Editing a minibinder against a bacterial coiled coil protein

The target is a coiled coil domain-containing protein from Gammaproteobacteria.

Target sequence: MSKKQAYEKKLQAQLDEWNADIDKLKAKADAATADKQLEYYKKIEELQSMQDNANKKLTELKKAGDDAWEDIKVGIDSAWDSLGSAFKSATSRFK

Starting binder sequence: MSRDEIEIERIIAHLRRILREADEYVEASGGEITPEVRAFNERSKALTRRTIASMERAKRRLRQ

Co-folded model of the target and the binder:
Amino acid sequence: MSKKQAYEKKLQAQLDEWNADIDKLKAKADAATADKQLEYYKKIEELQSMQDNANKKLTELKKAGDDAWEDIKVGIDSAWDSLGSAFKSATSRFK
Amino acid sequence: MSRDEIEIERIIAHLRRILREADEYVEASGGEITPEVRAFNERSKALTRRTIASMERAKRRLRQ
């Protein structure tokens, strides 16, 4: 398995884990009082938008050649750091 | 329409755009998408649809 393929698998696993986090937030929203449900839904909207953008970046990484992918990596690392921080904040806030 | 109802409707509209763009992206990518990416896209869309369904129920409760 190449360095690129190992990186791709790591990124995909993180997206799957974050998808599970969103599903947990949805379950919490379903159980929440009416005055808190909108707060959950706004956060879910934000996270799903960021994750959709990240999935597009992962697809472009998979299409990139072995010689070109490292130029893309900087932008992907930034996007994944931002998404990871957003998920950490959301899961911490809505325990 | 209440302020909360307006916000829920806005969020539903945004999530529906995400669903449409996901379908358009898969269609535009053709055979270049791997089975793993395709499966993830389907799981993500299913989650988004369930979220919309929950929000539609919440919206109906506010209208009562």
């Amino acid at each position: 398995m190449s360095k690129k393929q190992a990186y791709e698998k790591k990124l995909q696993a993180q997206l799957d884990e974050w998808n599970a986090d969103i599903d947990k937030l949805k379950a919490k929203a379903d159980a929440a009082t009416a005055d808190k449900q909108l707060e959950y839904y706004k956060k879910i909207e934000e996270l799903q938008s960021m994750q959709d953008n990240a999935n597009k970046k992962l697809t472009e990484l998979k299409k990139a050649g072995d010689d070109a992918w490292e130029d893309i990596k900087v932008g992907i690392d930034s996007a994944w750091d931002s998404l990871g921080s957003a998920f950490k904040s959301a899961t911490s806030r809505f325990k | 329409m209440s302020r909360d109802e307006i916000e829920i409707e806005r969020i539903i509209a945004h999530l529906r755009r995400i669903l449409r763009e996901a379908d358009e992206y898969v269609e535009a990518s053709g055979g270049e998408i791997t089975p793993e990416v395709r499966a993830f896209n389907e799981r993500s869309k299913a989650l988004t649809r369930r979220t919309i369904a929950s929000m539609e129920r919440a919206k109906r409760r506010l209208r009562q």

The structures and binding effects described here, however plausible, are computed predictions rather than measurements.

Round 1. Binding is evaluated for Ile11Gly, Glu32Gln and Arg61Ser, which together are predicted to hurt it severely. In the starting design, the first baseline, Ile11 of helix 1 rests against target Tyr41, Lys42 and Glu45, whereas glycine only grazes Glu45. Gln32 still touches target Lys63 but cannot form the salt bridge that glutamate makes, and Ser61 loses the hydrogen bond to target Gln37. Any of these losses could matter, and all three edits are dropped.

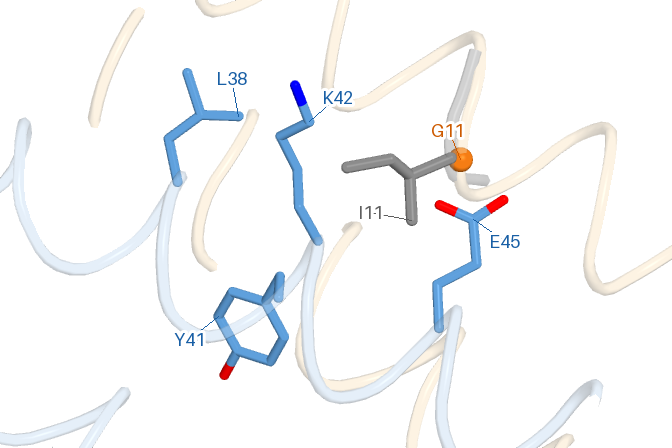
Ile11Gly is shown with target Leu38, Tyr41, Lys42 and Glu45, with the old side chain gray, the new one orange and the target residues blue. The close-ups each come from a single predicted structure, whose polar contacts are dashed; the text follows the consensus of the predictions, so the two can differ.

Round 2. Arg61Pro is expected to weaken binding greatly. Arg61, near the end of the binder's helix 2, donates a hydrogen bond to target Gln37, while proline makes no lasting contact. Proline also lacks the backbone NH that a helix needs, so local fraying may add to the cost. Arg61 stays.

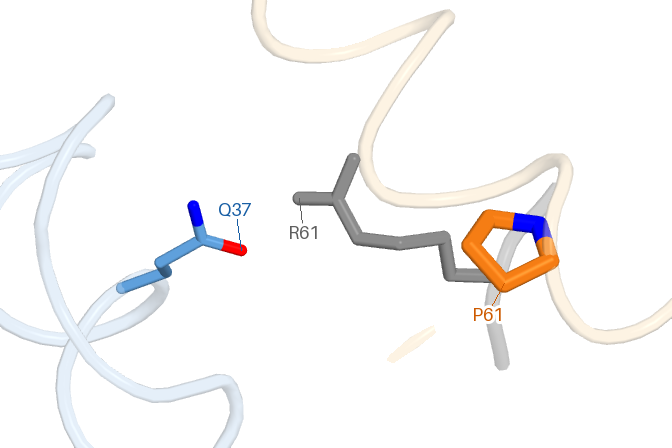
Arg61Pro is shown with target Gln37.

Round 3. The Leu15Phe substitution sharply reduces predicted affinity for the target. Binder Leu15 lies against target Gln48, and with phenylalanine there the binder can no longer be placed reliably on the target. The larger, rigid ring may not fit the space that leucine occupies. The edit is discarded.

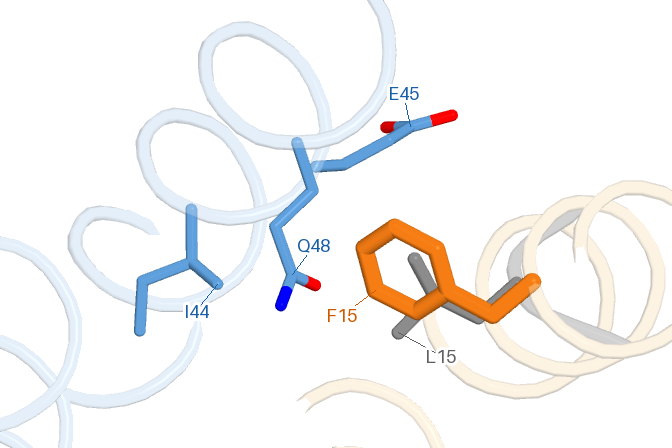
The binder's Leu15Phe edit is shown with target Ile44, Glu45 and Gln48.

Round 4. Binding is modelled for Met55Gln, which hurts it badly. Met55 in helix 2 leans on target Tyr41, a favorable pairing of a flexible, sulfur-containing chain with an aromatic ring. The variant has no well-defined binding mode, perhaps because a polar amide of similar length is a poor substitute in a hydrophobic contact. Met55 is retained.

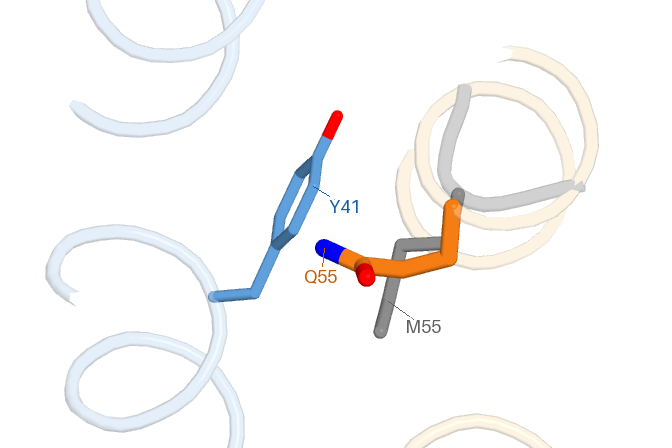
Met55Gln is shown with target Tyr41, with the variant overlaid on the earlier design's pose.

Round 5. Thr51Ile is expected to improve binding greatly. Thr51 in helix 2 only brushes target Lys26, Ile44 and Gln48, whereas isoleucine settles against Lys26 and Ile44. It keeps threonine's branched shape but replaces the hydroxyl with a longer nonpolar arm, which probably fills a gap beside Ile44 and the hydrocarbon stem of the lysine. This variant becomes the baseline.

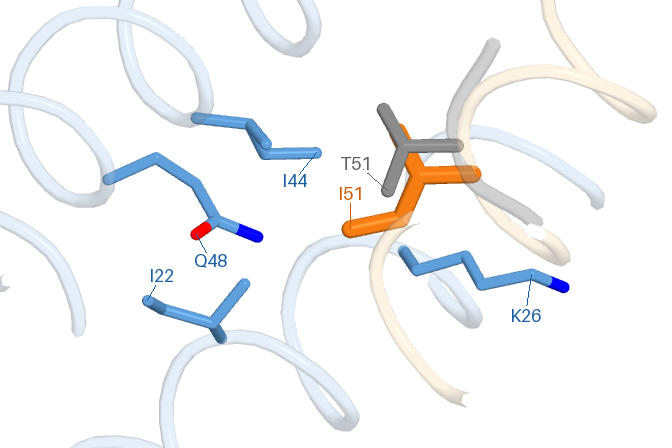
Thr51Ile is shown with target Ile22, Lys26, Ile44 and Gln48.

Round 6. The combined Phe40Tyr, Met55Ile and Ala58Phe substitutions are roughly neutral with respect to predicted affinity. Tyr40 keeps phenylalanine's contacts with target Leu15, Asp16 and Asn19, reaches Gln12 and hydrogen bonds to Gln51. Ile55 still meets target Tyr41, and Phe58 extends beyond that residue to Ala34, Gln37 and Leu38. Meanwhile, binder Glu7 loses target Leu38 and binder Ile11 loses target Tyr41, so gains and losses may cancel. The baseline is unchanged.

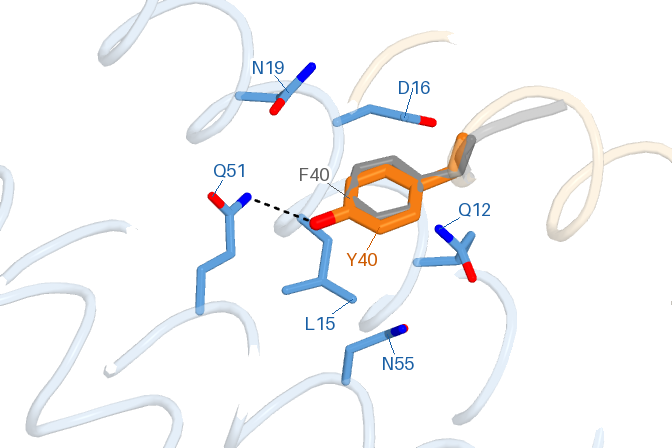
Phe40Tyr is shown with target Gln12, Leu15, Asp16, Asn19, Gln51 and Asn55.

Round 7. Binding is evaluated for Leu15Pro, Phe40Lys and Arg43Thr, which together are predicted to hurt it greatly. In the baseline, binder Leu15 touches target Gln48, Phe40 covers target Leu15, Asp16 and Asn19, and Arg43 forms a salt bridge with that aspartate. No dependable complex emerges for the variant. A proline within helix 1, a charge in place of a ring and the loss of an ion pair are all possible causes. None of the edits is kept.

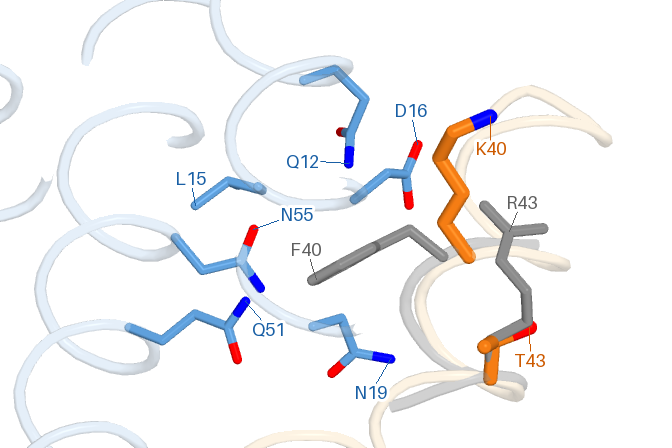
Phe40Lys and Arg43Thr are overlaid on the earlier design's pose, with target Gln12, Leu15, Asp16, Asn19, Gln51 and Asn55.

Round 8. Ile8Thr is expected to weaken binding severely. Ile8 in helix 1 makes only glancing contact with target Leu38 and Tyr41, and threonine retains a faint touch on Leu38. So small a change in contacts does not explain so large an effect, although threonine's greater polarity and weaker preference for helices might contribute. Ile8 stays.

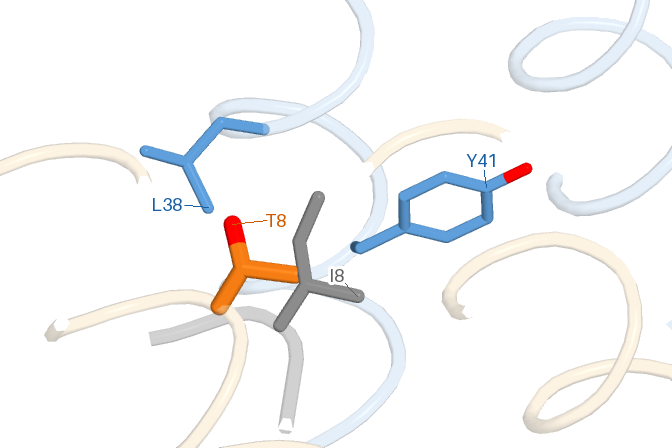
Ile8Thr is shown with target Leu38 and Tyr41.

Round 9. The combined Tyr25Thr, Phe40Tyr and Ala58Phe substitutions enhance predicted affinity for the target. Where Tyr25 of helix 1 rests on target Thr59, Thr25 makes a backbone hydrogen bond to it and contacts target Asn55 and Lys56. Tyr40 adds target Gln12 to its neighbors and hydrogen bonds to Asn55, which loses its bond to binder Asn41. Phe58 again spans target Ala34, Gln37, Leu38 and Tyr41, a largely nonpolar patch suited to a ring. This variant differs from that of round 6 only in having Thr25 and keeping Met55, so either or both may explain the difference. All three edits enter the baseline.

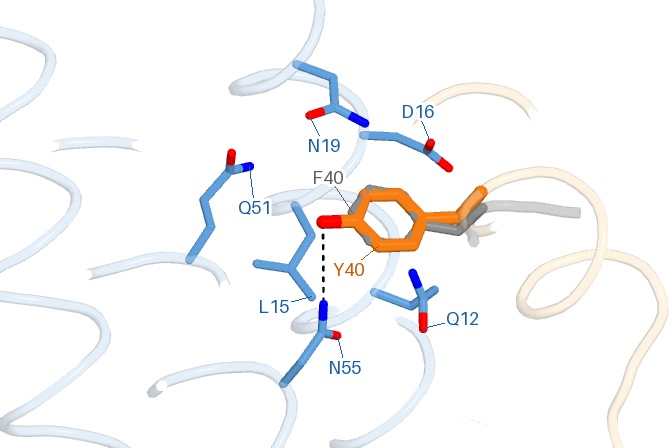
Phe40Tyr is shown among target Gln12, Leu15, Asp16, Asn19, Gln51 and Asn55.

Round 10. Binding is modelled for Ile18Leu, Glu21Val and Met55Phe, which together hurt it badly. In the baseline, Ile18 lies against target Asp52, Glu21 skims target Lys56, and Met55 meets target Tyr41. The variant's position on the target is too uncertain for new contacts to be read. Crowding by the ring at position 55 or the altered branching at 18 could be responsible, but the effects cannot be separated. The edits are dropped.

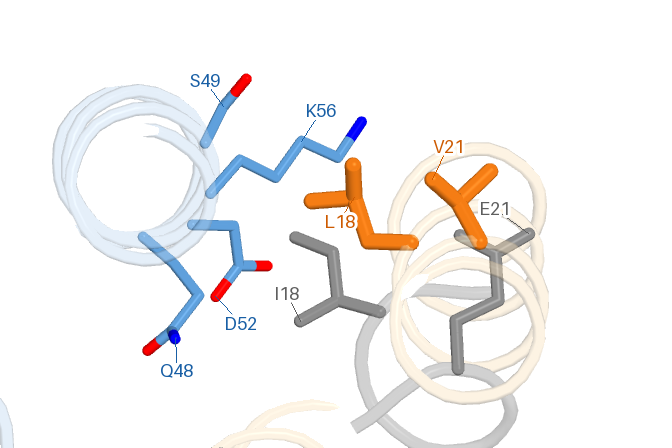
Ile18Leu and Glu21Val are shown with target Gln48, Ser49, Asp52 and Lys56.

Round 11. Glu7Phe is expected to weaken binding. Both side chains touch target Leu38 and Lys42 from helix 1, so the ring gains no new partner while giving up a negative charge near the lysine. Binder Arg10 also loses its salt bridge to target Glu45, and binder Thr25 loses target Asn55. Charge complementarity may be worth more here than nonpolar bulk. Glu7 stays.

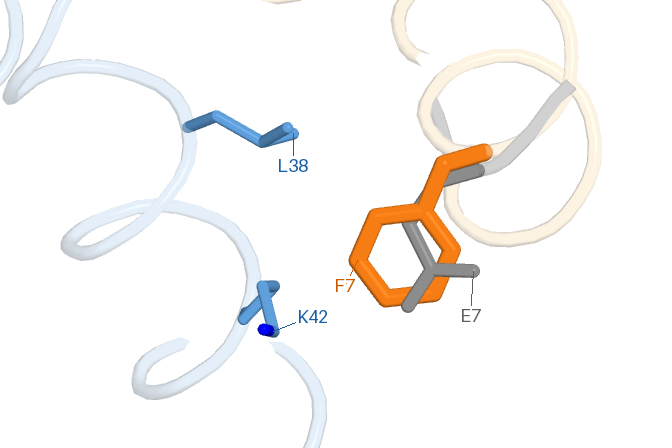
Glu7Phe is shown with target Leu38 and Lys42.

Round 12. The Ser54Glu substitution greatly reduces predicted affinity for the target. The small Ser54 of helix 2 hydrogen bonds to target Lys26 and Asp30 while sitting against Tyr41. With glutamate, no reliable bound arrangement is found, possibly because the longer side chain crowds the site and repels Asp30. The baseline keeps serine.

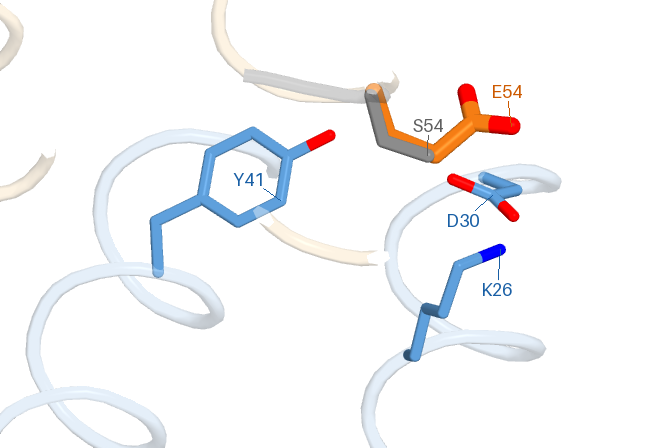
Ser54Glu is overlaid on the earlier design's pose, with target Lys26, Asp30 and Tyr41.

Round 13. Binding is evaluated for Asp4Ile, Arg10Gly and Leu15His, which together are predicted to hurt it severely. Ile4 touches target Leu38 as aspartate does, but Gly10 gives up the salt bridge to target Glu45. His15 stays against Glu45 and now hydrogen bonds to target Gln48. Although helix 2 gains some contacts, binder Ile8 parts from target Leu38 and Tyr41, and binder Ile18 from target Asp52. This suggests a poorer seating of helix 1 without singling out one edit. None is kept.

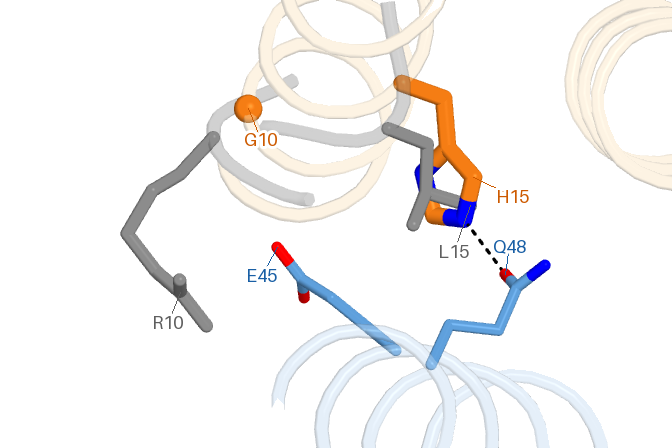
Leu15His and Arg10Gly are shown with target Glu45 and Gln48.

Round 14. Arg50Glu is expected to leave binding about as it is. Arg50 in helix 2 forms a salt bridge with target Asp23 but lies against the similarly charged Lys26. Glutamate keeps the contact with Lys26 and instead brings a like charge near Asp23. Either charge thus has an attractive and a repulsive neighbor, which may be why the reversal matters little. The baseline retains Arg50.

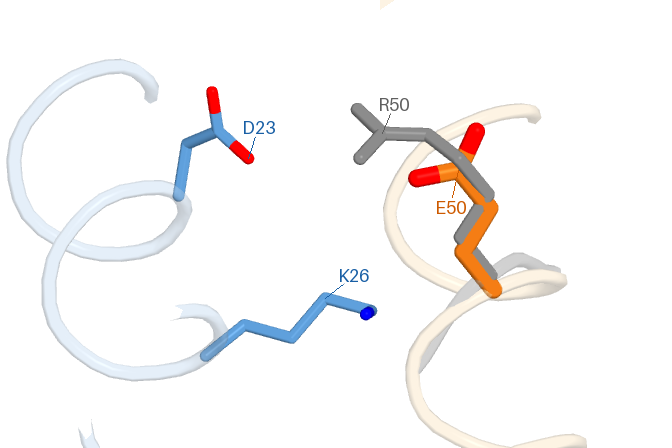
Arg50Glu is shown with target Asp23 and Lys26.

Round 15. The combined Glu27Arg, Val37Asp and Arg63Ala substitutions are about neutral with respect to predicted affinity. Binder positions 27 and 63 have no persistent target contact before or after. Asp37 trades valine's contact with target Gln12 for a salt bridge to Lys62, and binder Glu21 pairs with target Lys56. These gains may be offset as binder Thr25 and Ser29 lose contacts and like charges draw together elsewhere. The edits are not carried forward.

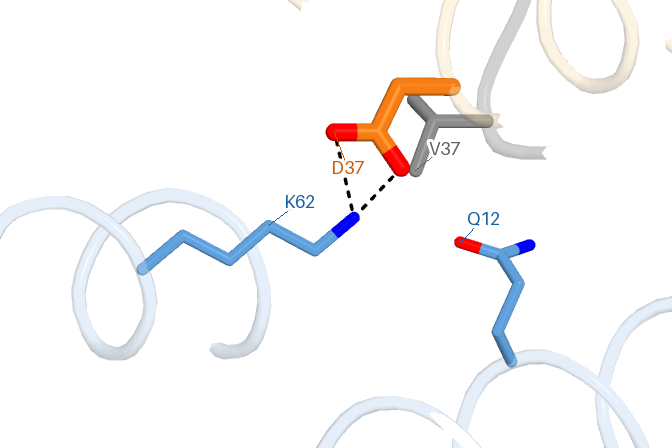
Val37Asp is shown with target Gln12 and Lys62.

Round 16. Binding is modelled for Ile18Phe, which hurts it greatly. Ile18 in helix 1 rests against target Asp52, and the variant finds no convincing position on the target. The site may need isoleucine's particular shape, a reading consistent with round 10, although leucine is tested there only alongside other edits. Ile18 stays.

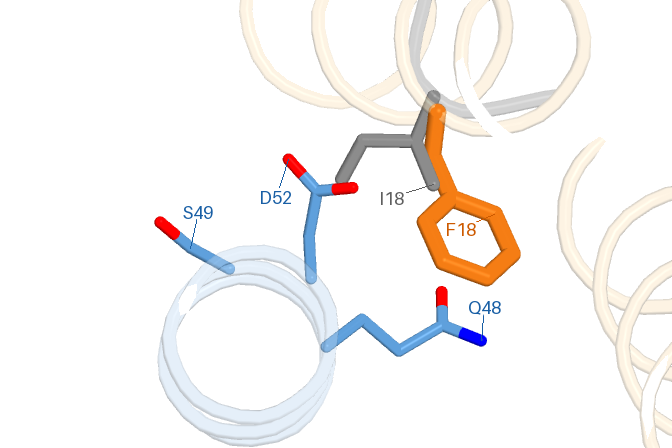
Ile18Phe is overlaid on the earlier design's pose, with target Gln48, Ser49 and Asp52.

Round 17. Ser44Thr is expected to leave binding essentially unchanged. Ser44 in helix 2 scarcely reaches target Asn19, whereas threonine hydrogen bonds to it. Such a bond may gain little if it merely replaces bonds to water. The edit is not adopted.

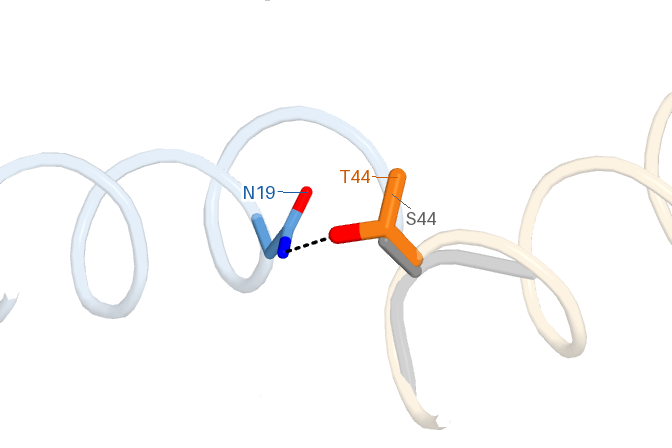
Ser44Thr is shown with target Asn19.

The best design overall is the baseline set in round 9. It carries Tyr25Thr, Phe40Tyr, Thr51Ile and Ala58Phe, and is predicted to bind far better than the starting design.

Final binder sequence: MSRDEIEIERIIAHLRRILREADETVEASGGEITPEVRAYNERSKALTRRIIASMERFKRRLRQ

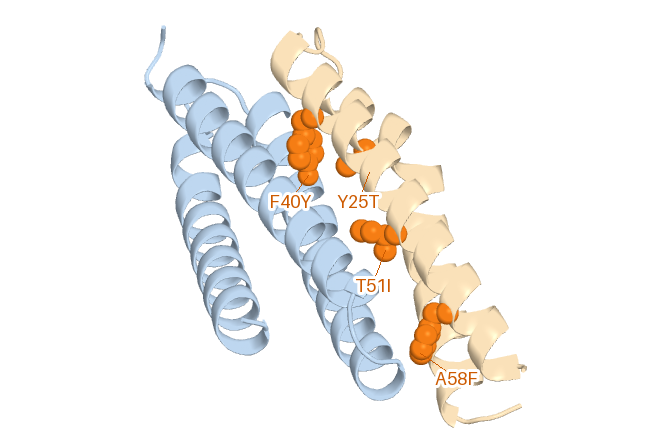
The whole final complex is shown with the target pale blue, the binder pale orange and the side chains that differ from the start as orange spheres.

Against this target, the predictions favor two binder helices bearing nonpolar side chains of well-matched size. The clearest gain comes from isoleucine at binder position 51, against target Lys26 and Ile44. Single edits also support keeping binder Ile8 and Met55 beside target Tyr41, binder Leu15 beside target Gln48, and binder Ile18 beside target Asp52. The binder's Thr25, Tyr40 and Phe58 are favored as a set, with their separate contributions unknown.

Among polar binder residues, the predictions favor a small hydrogen-bonding serine at 54 for target Lys26 and Asp30, glutamate at 7 near target Lys42, and arginine at 61 for target Gln37. Binder Arg10 and Arg43 pair with target Glu45 and Asp16, respectively, though neither is edited alone. Position 50 tolerates either charge, position 44 takes serine or threonine, and the joint edits at 27, 37 and 63 make little difference. The predictions disfavor phenylalanine at 7, 15 or 18, polar replacements at 8 or 55, and a long acidic side chain at 54. They also disfavor every variant that puts proline or glycine into a helix, though only Arg61Pro is tested on its own.